User: What does it take to grip a helical surface where greasy side chains lie between charged ones? The target is a DUF86 domain-containing protein from a Candidatus Woesearchaeota archaeon.

Target: MNRKNLRLIELFNRIEEHVSQAKELFSKDYKEDRIIFNALCMECFQAINSAIDLGEEILSIANIGIPITYRDIFNKLCDAGWISKEITKCISTLIYYRNVISHEYHKITFEELKDVVDKLDCLIDFLAV

Starting minibinder: GEAVRQGARIEARLERALGQKDVLTASQAVIALKRLYSKEYDRLSERDREGFERAIRYWQARLDVAIAEAEEEDAREQGLIPN

Computed backbone of the complex, before any changes:
């Protein structure tokens, strides 16, 4: 019990830190500085990955089932009543962007990246449930 | 206003959770308090903003101590440090 709780808290802290760093980098000249742009993408990617890790950990602890896809993690949490449909949809969109970053690294548009950053608070709302 | 009352409810949850050494509930409640402050910032008076900031610092410090104690207890249970 104590070790499982400490693992969840570690994931909470990881998500909070990546979201905070992403917002910090987003306030800078990321459109004109390739290093800042790449760091911003990486922080967004890691925030979403850490949220996926947290979702998997919760499914395991609660014995809800084995997810088929990353989106299925959050669908199962929603069906079990852990998160709202609104949070679920927002995280599903973030997973889409996570895939864009991972496969088309330097090809995510500035508009898409803004949409990612605007949605990162969904991950914070996920932690507060 | 309503935000201040919601904050007070979260602080009551924090006091109870930390008293029970429930670090997970306390961690979630600190996150909720910070999120509430962020959502309501523009609507809050300067006095209430200062109140939220003081509360967040206080509870984060209490939480940090509680987590450190839980980490030490876990290490002892695993035999990594002496009892």
């Amino acid at each position: 019990m104590n070790r499982k709780n400490l693992r969840l808290i570690e994931l909470f802290n990881r998500i909070e830190e990546h979201v905070s760093q992403a917002k910090e980098l987003f306030s800078k000249d990321y459109k004109e500085d390739r290093i800042i742009f790449n760091a911003l993408c990486m922080e967004c990617f890691q925030a979403i990955n850490s949220a996926i890790d947290l979702g998997e950990e919760i499914l395991s602890i609660a014995n809800i089932g084995i997810p088929i896809t990353y989106r299925d993690i959050f669908n199962k949490l929603c069906d079990a009543g852990w998160i709202s449909k609104e949070i679920t949809k927002c995280i599903s969109t973030l997973i889409y962007y996570r895939n864009v970053i991972s496969h088309e690294y330097h090809k995510i548009t500035f508009e898409e990246l803004k949409d990612v950053v605007d949605k990162l608070d969904c991950l914070i709302d996920f932690l507060a449930v | 206003g309503e935000a201040v009352r919601q904050g007070a409810r979260i602080e009551a949850r924090l006091e109870r959770a930390l008293g029970q050494k429930d670090v997970l509930t306390a961690s979630q409640a600190v996150i909720a308090l910070k999120r509430l402050y962020s959502k309501e910032y523009d609507r809050l008076s300067e006095r209430d903003r200062e109140g939220f900031e003081r509360a967040i610092r206080y509870w984060q410090a209490r939480l940090d101590v509680a987590i450190a104690e839980a980490e030490e207890e876990d290490a002892r249970e695993q035999g990594l440090i002496p009892n």

Advisor: A binder must cover the nonpolar patch while accommodating the charges around it. Here binder helix 2 lies across target I9 and F12, reaching E16, D121 and D125, while helix 3 meets target R3 and L6. All structures and binding outcomes here are computed, not measured.

User: The first step mutates the binder with L24Q and R35Y. L24 packs against target N5, L8 and F12; R35 touches I124 and forms salt bridges with D121 and D125. What happens?

Advisor: The variant is predicted to bind much more weakly, with no reliable pose. Losing either nonpolar packing or charge pairing could explain it.

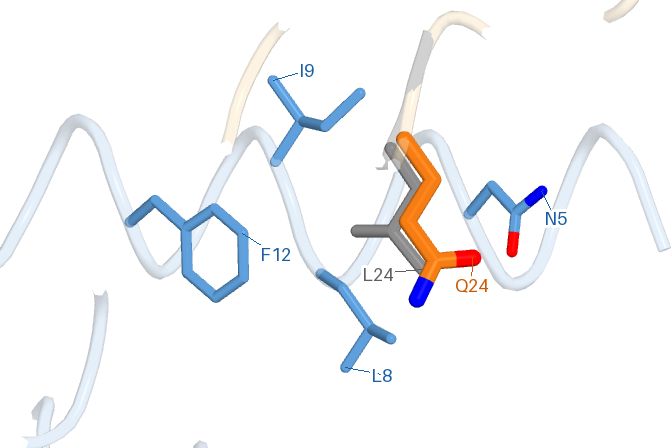
L24Q overlaid on the earlier pose near target N5, L8 and F12, with the old side chain gray, the new orange and target residues blue. In every panel, a dashed line is a polar contact in that particular model; some don't hold up in repeat predictions, and the text doesn't count them.

User: And A32F, R35K and D74T? A32 grazes target A128, R35 pairs with the target's aspartates, and D74 pairs with target R3 and touches L6.

Advisor: Predicted binding is far weaker, and the pose uncertain. Lysine keeps the charge but may not replace arginine's broad hydrogen-bonding group.

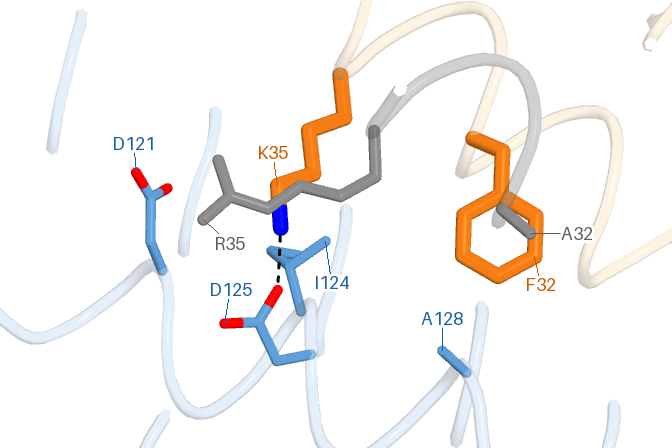
R35K and A32F near target D121, D125 and A128.

User: What about L24A, Q28H and I31V? All three original residues touch target F12, and I31 also meets E16, L127 and A128.

Advisor: This design is expected to bind far more weakly and has no dependable placement. Smaller side chains may leave F12 poorly covered.

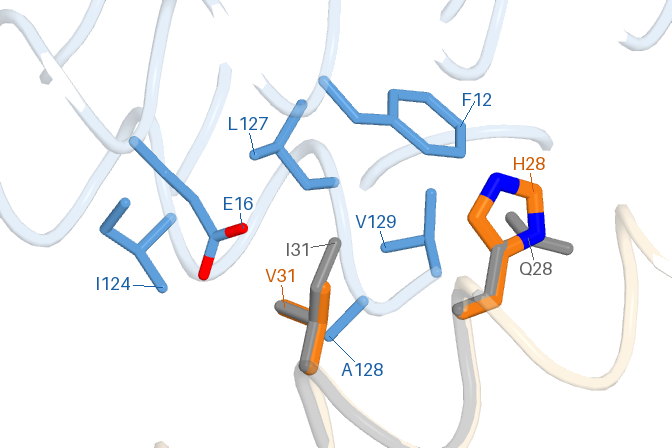
I31V and Q28H overlaid on the earlier pose near target F12 and L127.

User: Next come A32W, beside target A128, and A70T, where the binder's backbone hydrogen-bonds to target N2.

Advisor: Much weaker binding is predicted, without a clear pose. Both alanines may occupy spaces too tight for larger residues.

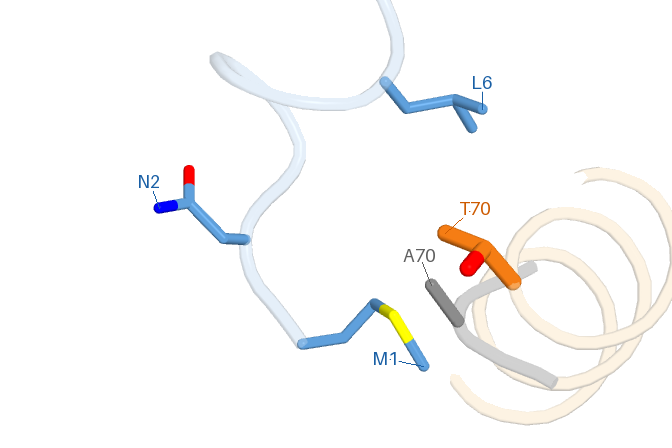
A70T near target M1, N2 and L6.

User: Suppose I31V, over target F12, accompanies Q78E? Q78 hydrogen-bonds to target R3.

Advisor: The pair is predicted to bind far more weakly, with no trustworthy pose. Glutamate should suit arginine, so the shortened residue 31 is my suspect.

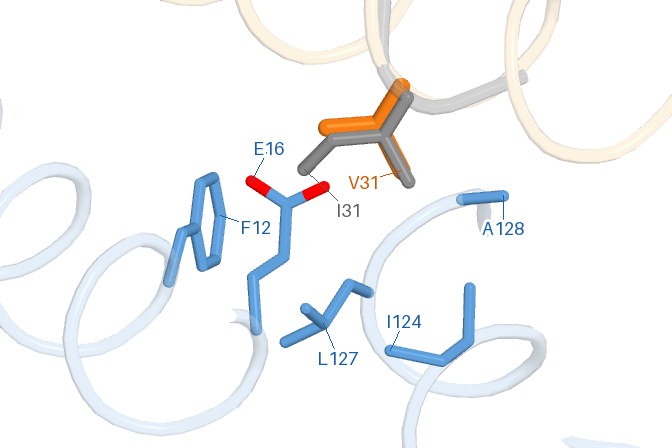
I31V overlaid on the earlier pose near target F12, E16 and L127.

User: How about R35A, K39I and E71D? R35 holds the target's aspartates, K39 has no lasting contact, and E71 rests on target L6.

Advisor: Computed binding drops sharply and the placement is unresolved. Alanine cannot form R35's salt bridges, a plausible cause.

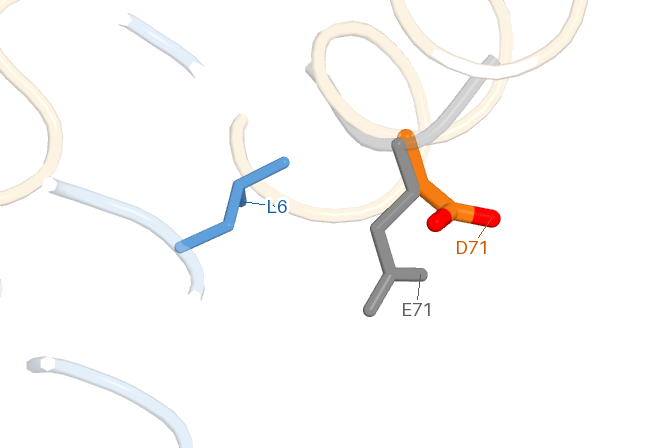
E71D overlaid on the earlier pose near target L6.

User: Now R35F, A70N and E71L, at positions facing the target's aspartates, N2 and L6, respectively?

Advisor: They are predicted to bind much more weakly together, with no convincing pose. Phenylalanine probably leaves those acids without a partner.

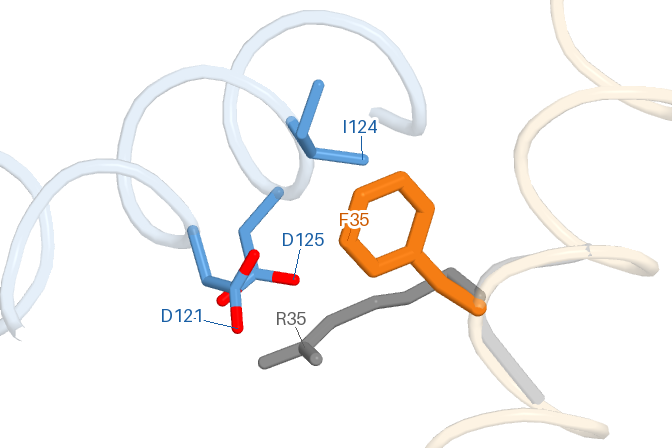
R35F overlaid on the earlier pose near target D121, I124 and D125.

User: Take V23M and A70M. V23 packs against target I9, and A70 sits by target N2.

Advisor: The prediction is far weaker binding and an uncertain pose. Long methionines may crowd these close approaches.

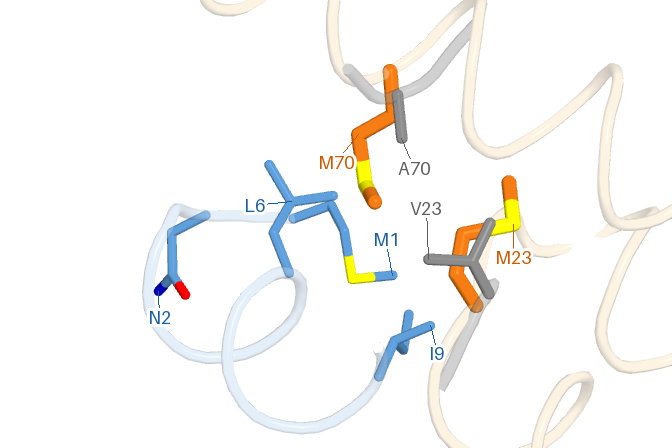
A70M and V23M near target N2, L6 and I9.

User: What of L24M and Q28M, where both original residues touch target F12?

Advisor: This variant is also expected to bind much more weakly, with no firm placement. Methionine is nonpolar, so shape or glutamine's polar tip may matter beyond greasiness.

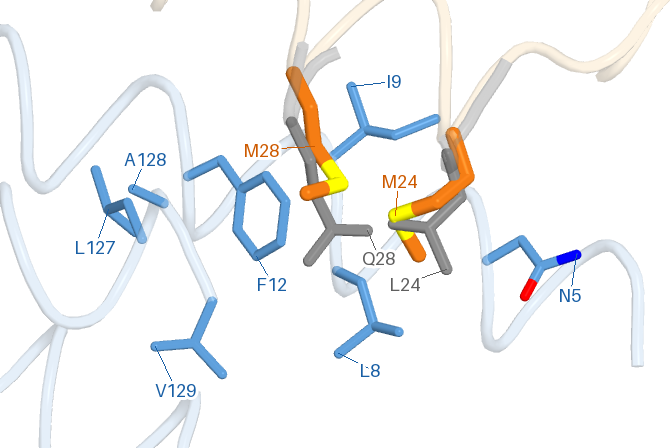
L24M and Q28M near target L8, F12 and L127.

User: And A32V with D74G? A32 brushes target A128, while D74 engages target R3 and L6.

Advisor: Predicted binding falls steeply, and no pose is reliable. Glycine removes the side-chain contacts and may loosen helix 3; valine adds bulk.

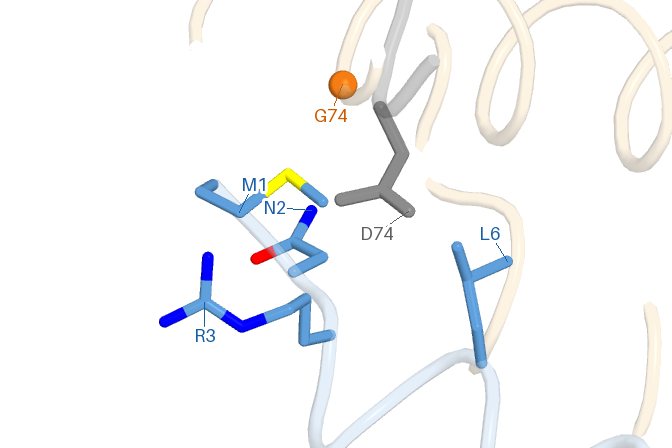
D74G near target R3 and L6.

User: Next are D74I and Q78E. D74 has the salt bridge to target R3, and Q78 the hydrogen bond.

Advisor: This design is predicted to bind more tightly and becomes the best design so far. I74 packs against target N2, R3 and L6, while E78 takes over the salt bridge. The gain may come from adding nonpolar packing while keeping R3 paired.

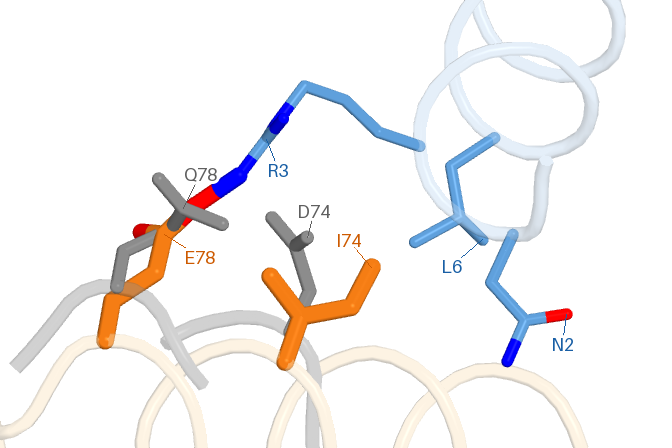
D74I and Q78E near target N2, R3 and L6.

User: From there, what about R13H, L24Y and E78K? R13 skims target V129, L24 covers target L8 and F12, and E78 pairs with target R3.

Advisor: The result is predicted to bind far more weakly, without a dependable pose. Tyrosine may be too large, and lysine could repel R3.

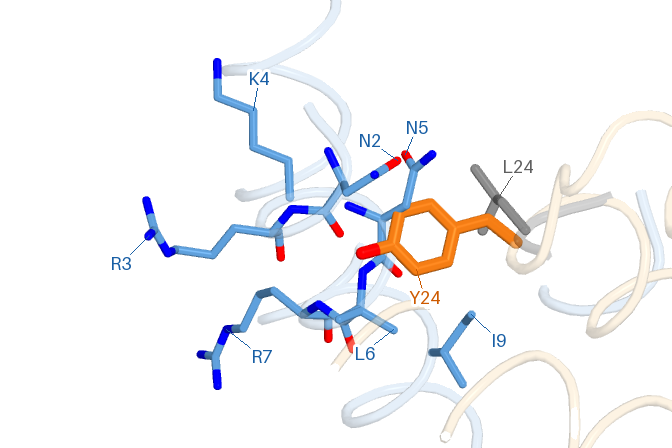
L24Y overlaid on the earlier pose near target N5, L6 and I9.

User: And A70R, E71L and E73M? A70 and E71 now both lie on target L6; E73 hardly reaches target N2.

Advisor: Binding is modelled as much weaker, with the placement unclear. Arginine may not fit where alanine does.

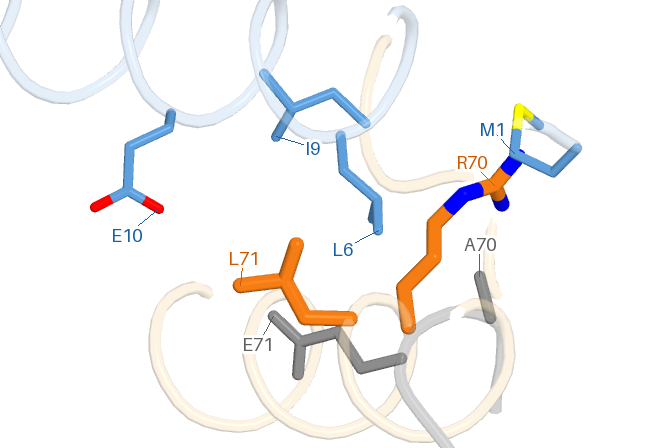
E71L and A70R near target L6, I9 and E10.

User: Consider Q28I and R35A. Q28 touches target F12 and now hydrogen-bonds to target L127's backbone; R35 still bridges the aspartates.

Advisor: Far weaker binding is expected, and no pose stands out. Neither replacement can make those polar bonds, which likely contributes.

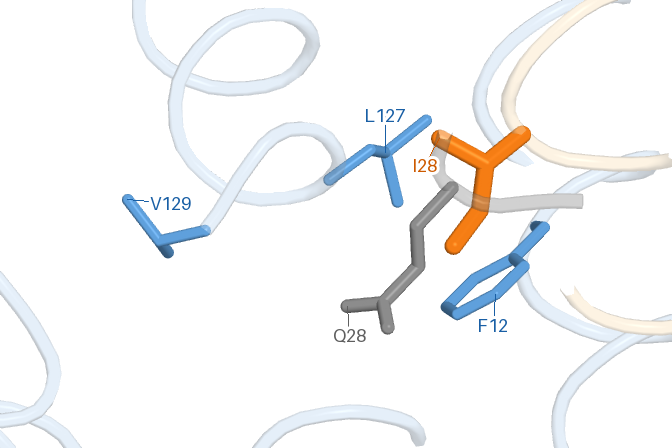
Q28I near target F12, L127 and V129.

User: What follows from A32G, E71K and E78Q? The old residues graze target A128, pack on L6 and pair with R3, respectively.

Advisor: The combination is predicted to bind more tightly, making it the best design so far. Yet G32, K71 and Q78 only brush those same partners, and the salt bridge is gone. The contacts don't explain the gain.

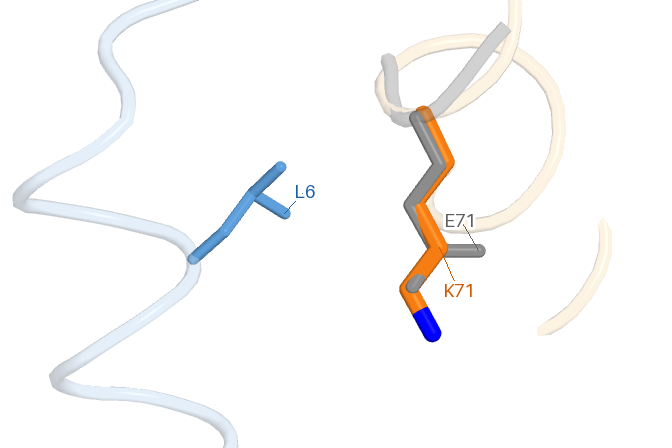
E71K near target L6.

User: On that design, how about R13E, L24F and Q78E? R13 skims target A128 and V129, L24 packs on N5, L8 and F12, and Q78 grazes R3.

Advisor: It is predicted to bind much more weakly. F24 and binder I67 gain packing on target I9, and E78 pairs with R3, but E13 has no steady contact and binder I31 loses target E16. The larger ring may shift helix 2.

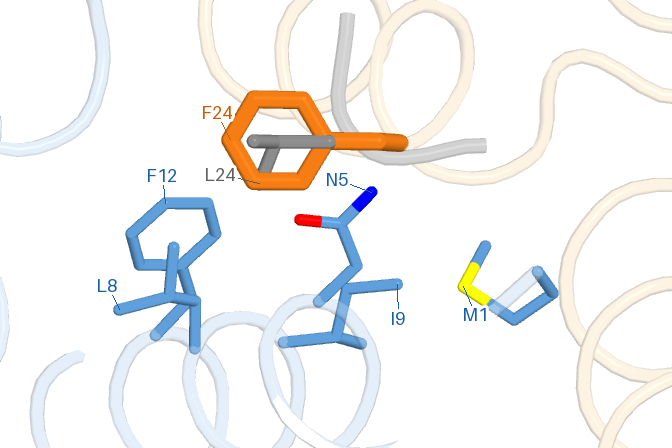
L24F near target L8, I9 and F12.

User: And V23N, L24K and A70F, replacing residues that pack on target I9, F12 and L6, respectively?

Advisor: Computed binding is far weaker, with no credible pose. Burying an amide and a charge against nonpolar surface is probably costly.

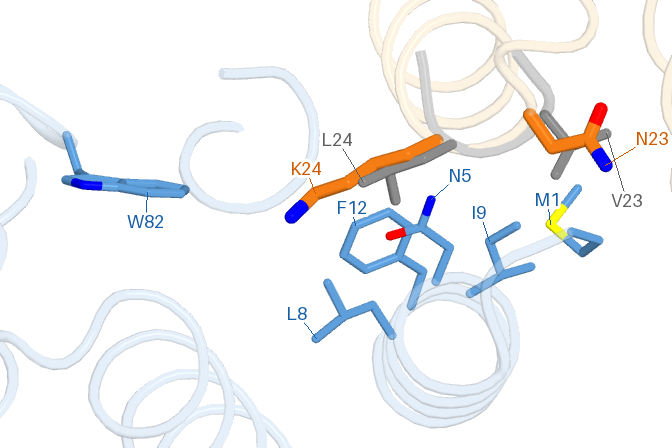
L24K and V23N overlaid on the earlier pose near target L8, I9 and F12.

User: What about Q28L, I67V and I74T? Q28 bonds to target L127's backbone, I67 brushes target L6 and I9, and I74 covers target R3 and L6.

Advisor: The variant is expected to bind much more weakly, its placement uncertain. Leucine lacks the hydrogen-bonding group, and threonine offers less nonpolar surface; either could matter.

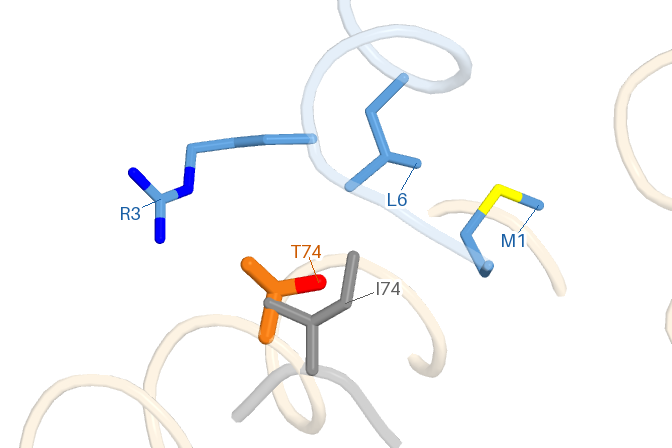
I74T near target M1, R3 and L6.

User: Then V23A, S27E and K71R? V23 and S27 pack against target I9, and K71 just reaches target L6.

Advisor: Much weaker binding is predicted. R71 packs on target L6 and binder I67 on I9, but A23 only grazes target M1 and I9. E27 touches target I9 and F12 while sitting near E16, so repulsion and thinner packing may both contribute.

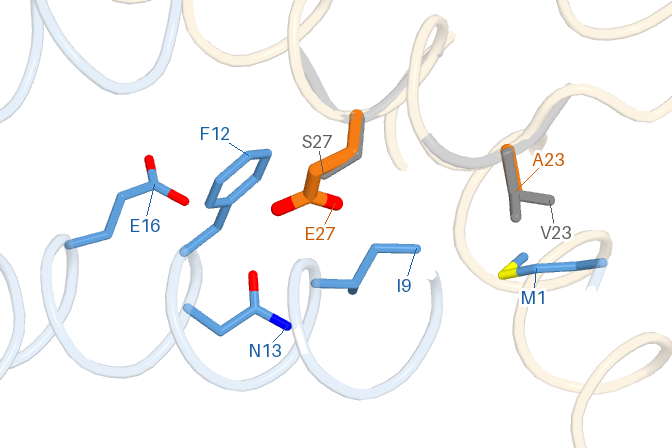
S27E and V23A near target I9, F12 and E16.

User: Which design comes out best overall?

Advisor: The one carrying A32G, E71K and D74I, with position 78 back to glutamine. It is predicted to bind far more tightly than the start, with a confidently modelled interface.

Final design: GEAVRQGARIEARLERALGQKDVLTASQAVIGLKRLYSKEYDRLSERDREGFERAIRYWQARLDVAIAEAKEEIAREQGLIPN

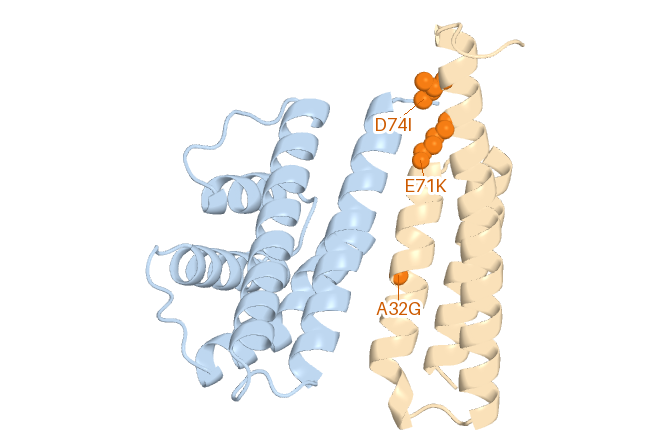
The final complex, with the target pale blue, the binder pale orange and side chains that differ from the start as orange spheres.

User: So what does this target want from a binder?

Advisor: The predictions favor close nonpolar packing flanked by matched polar groups. On binder helix 2, V23 and small S27 cover target I9, while L24 and I31 surround target F12. Q28 adds a hydrogen bond to target L127's backbone, K34 pairs with target E16, and R35 bridges target D121 and D125. On helix 3, small A70 and nonpolar I74 cover target L6, with I74 also lying against target R3; a salt bridge to R3 appears optional.

They disfavor replacing L24, Q28 or R35, shortening I31, enlarging positions 32 or 70, and putting an acid near target E16. Every step combines mutations, so these single-position preferences remain inferences.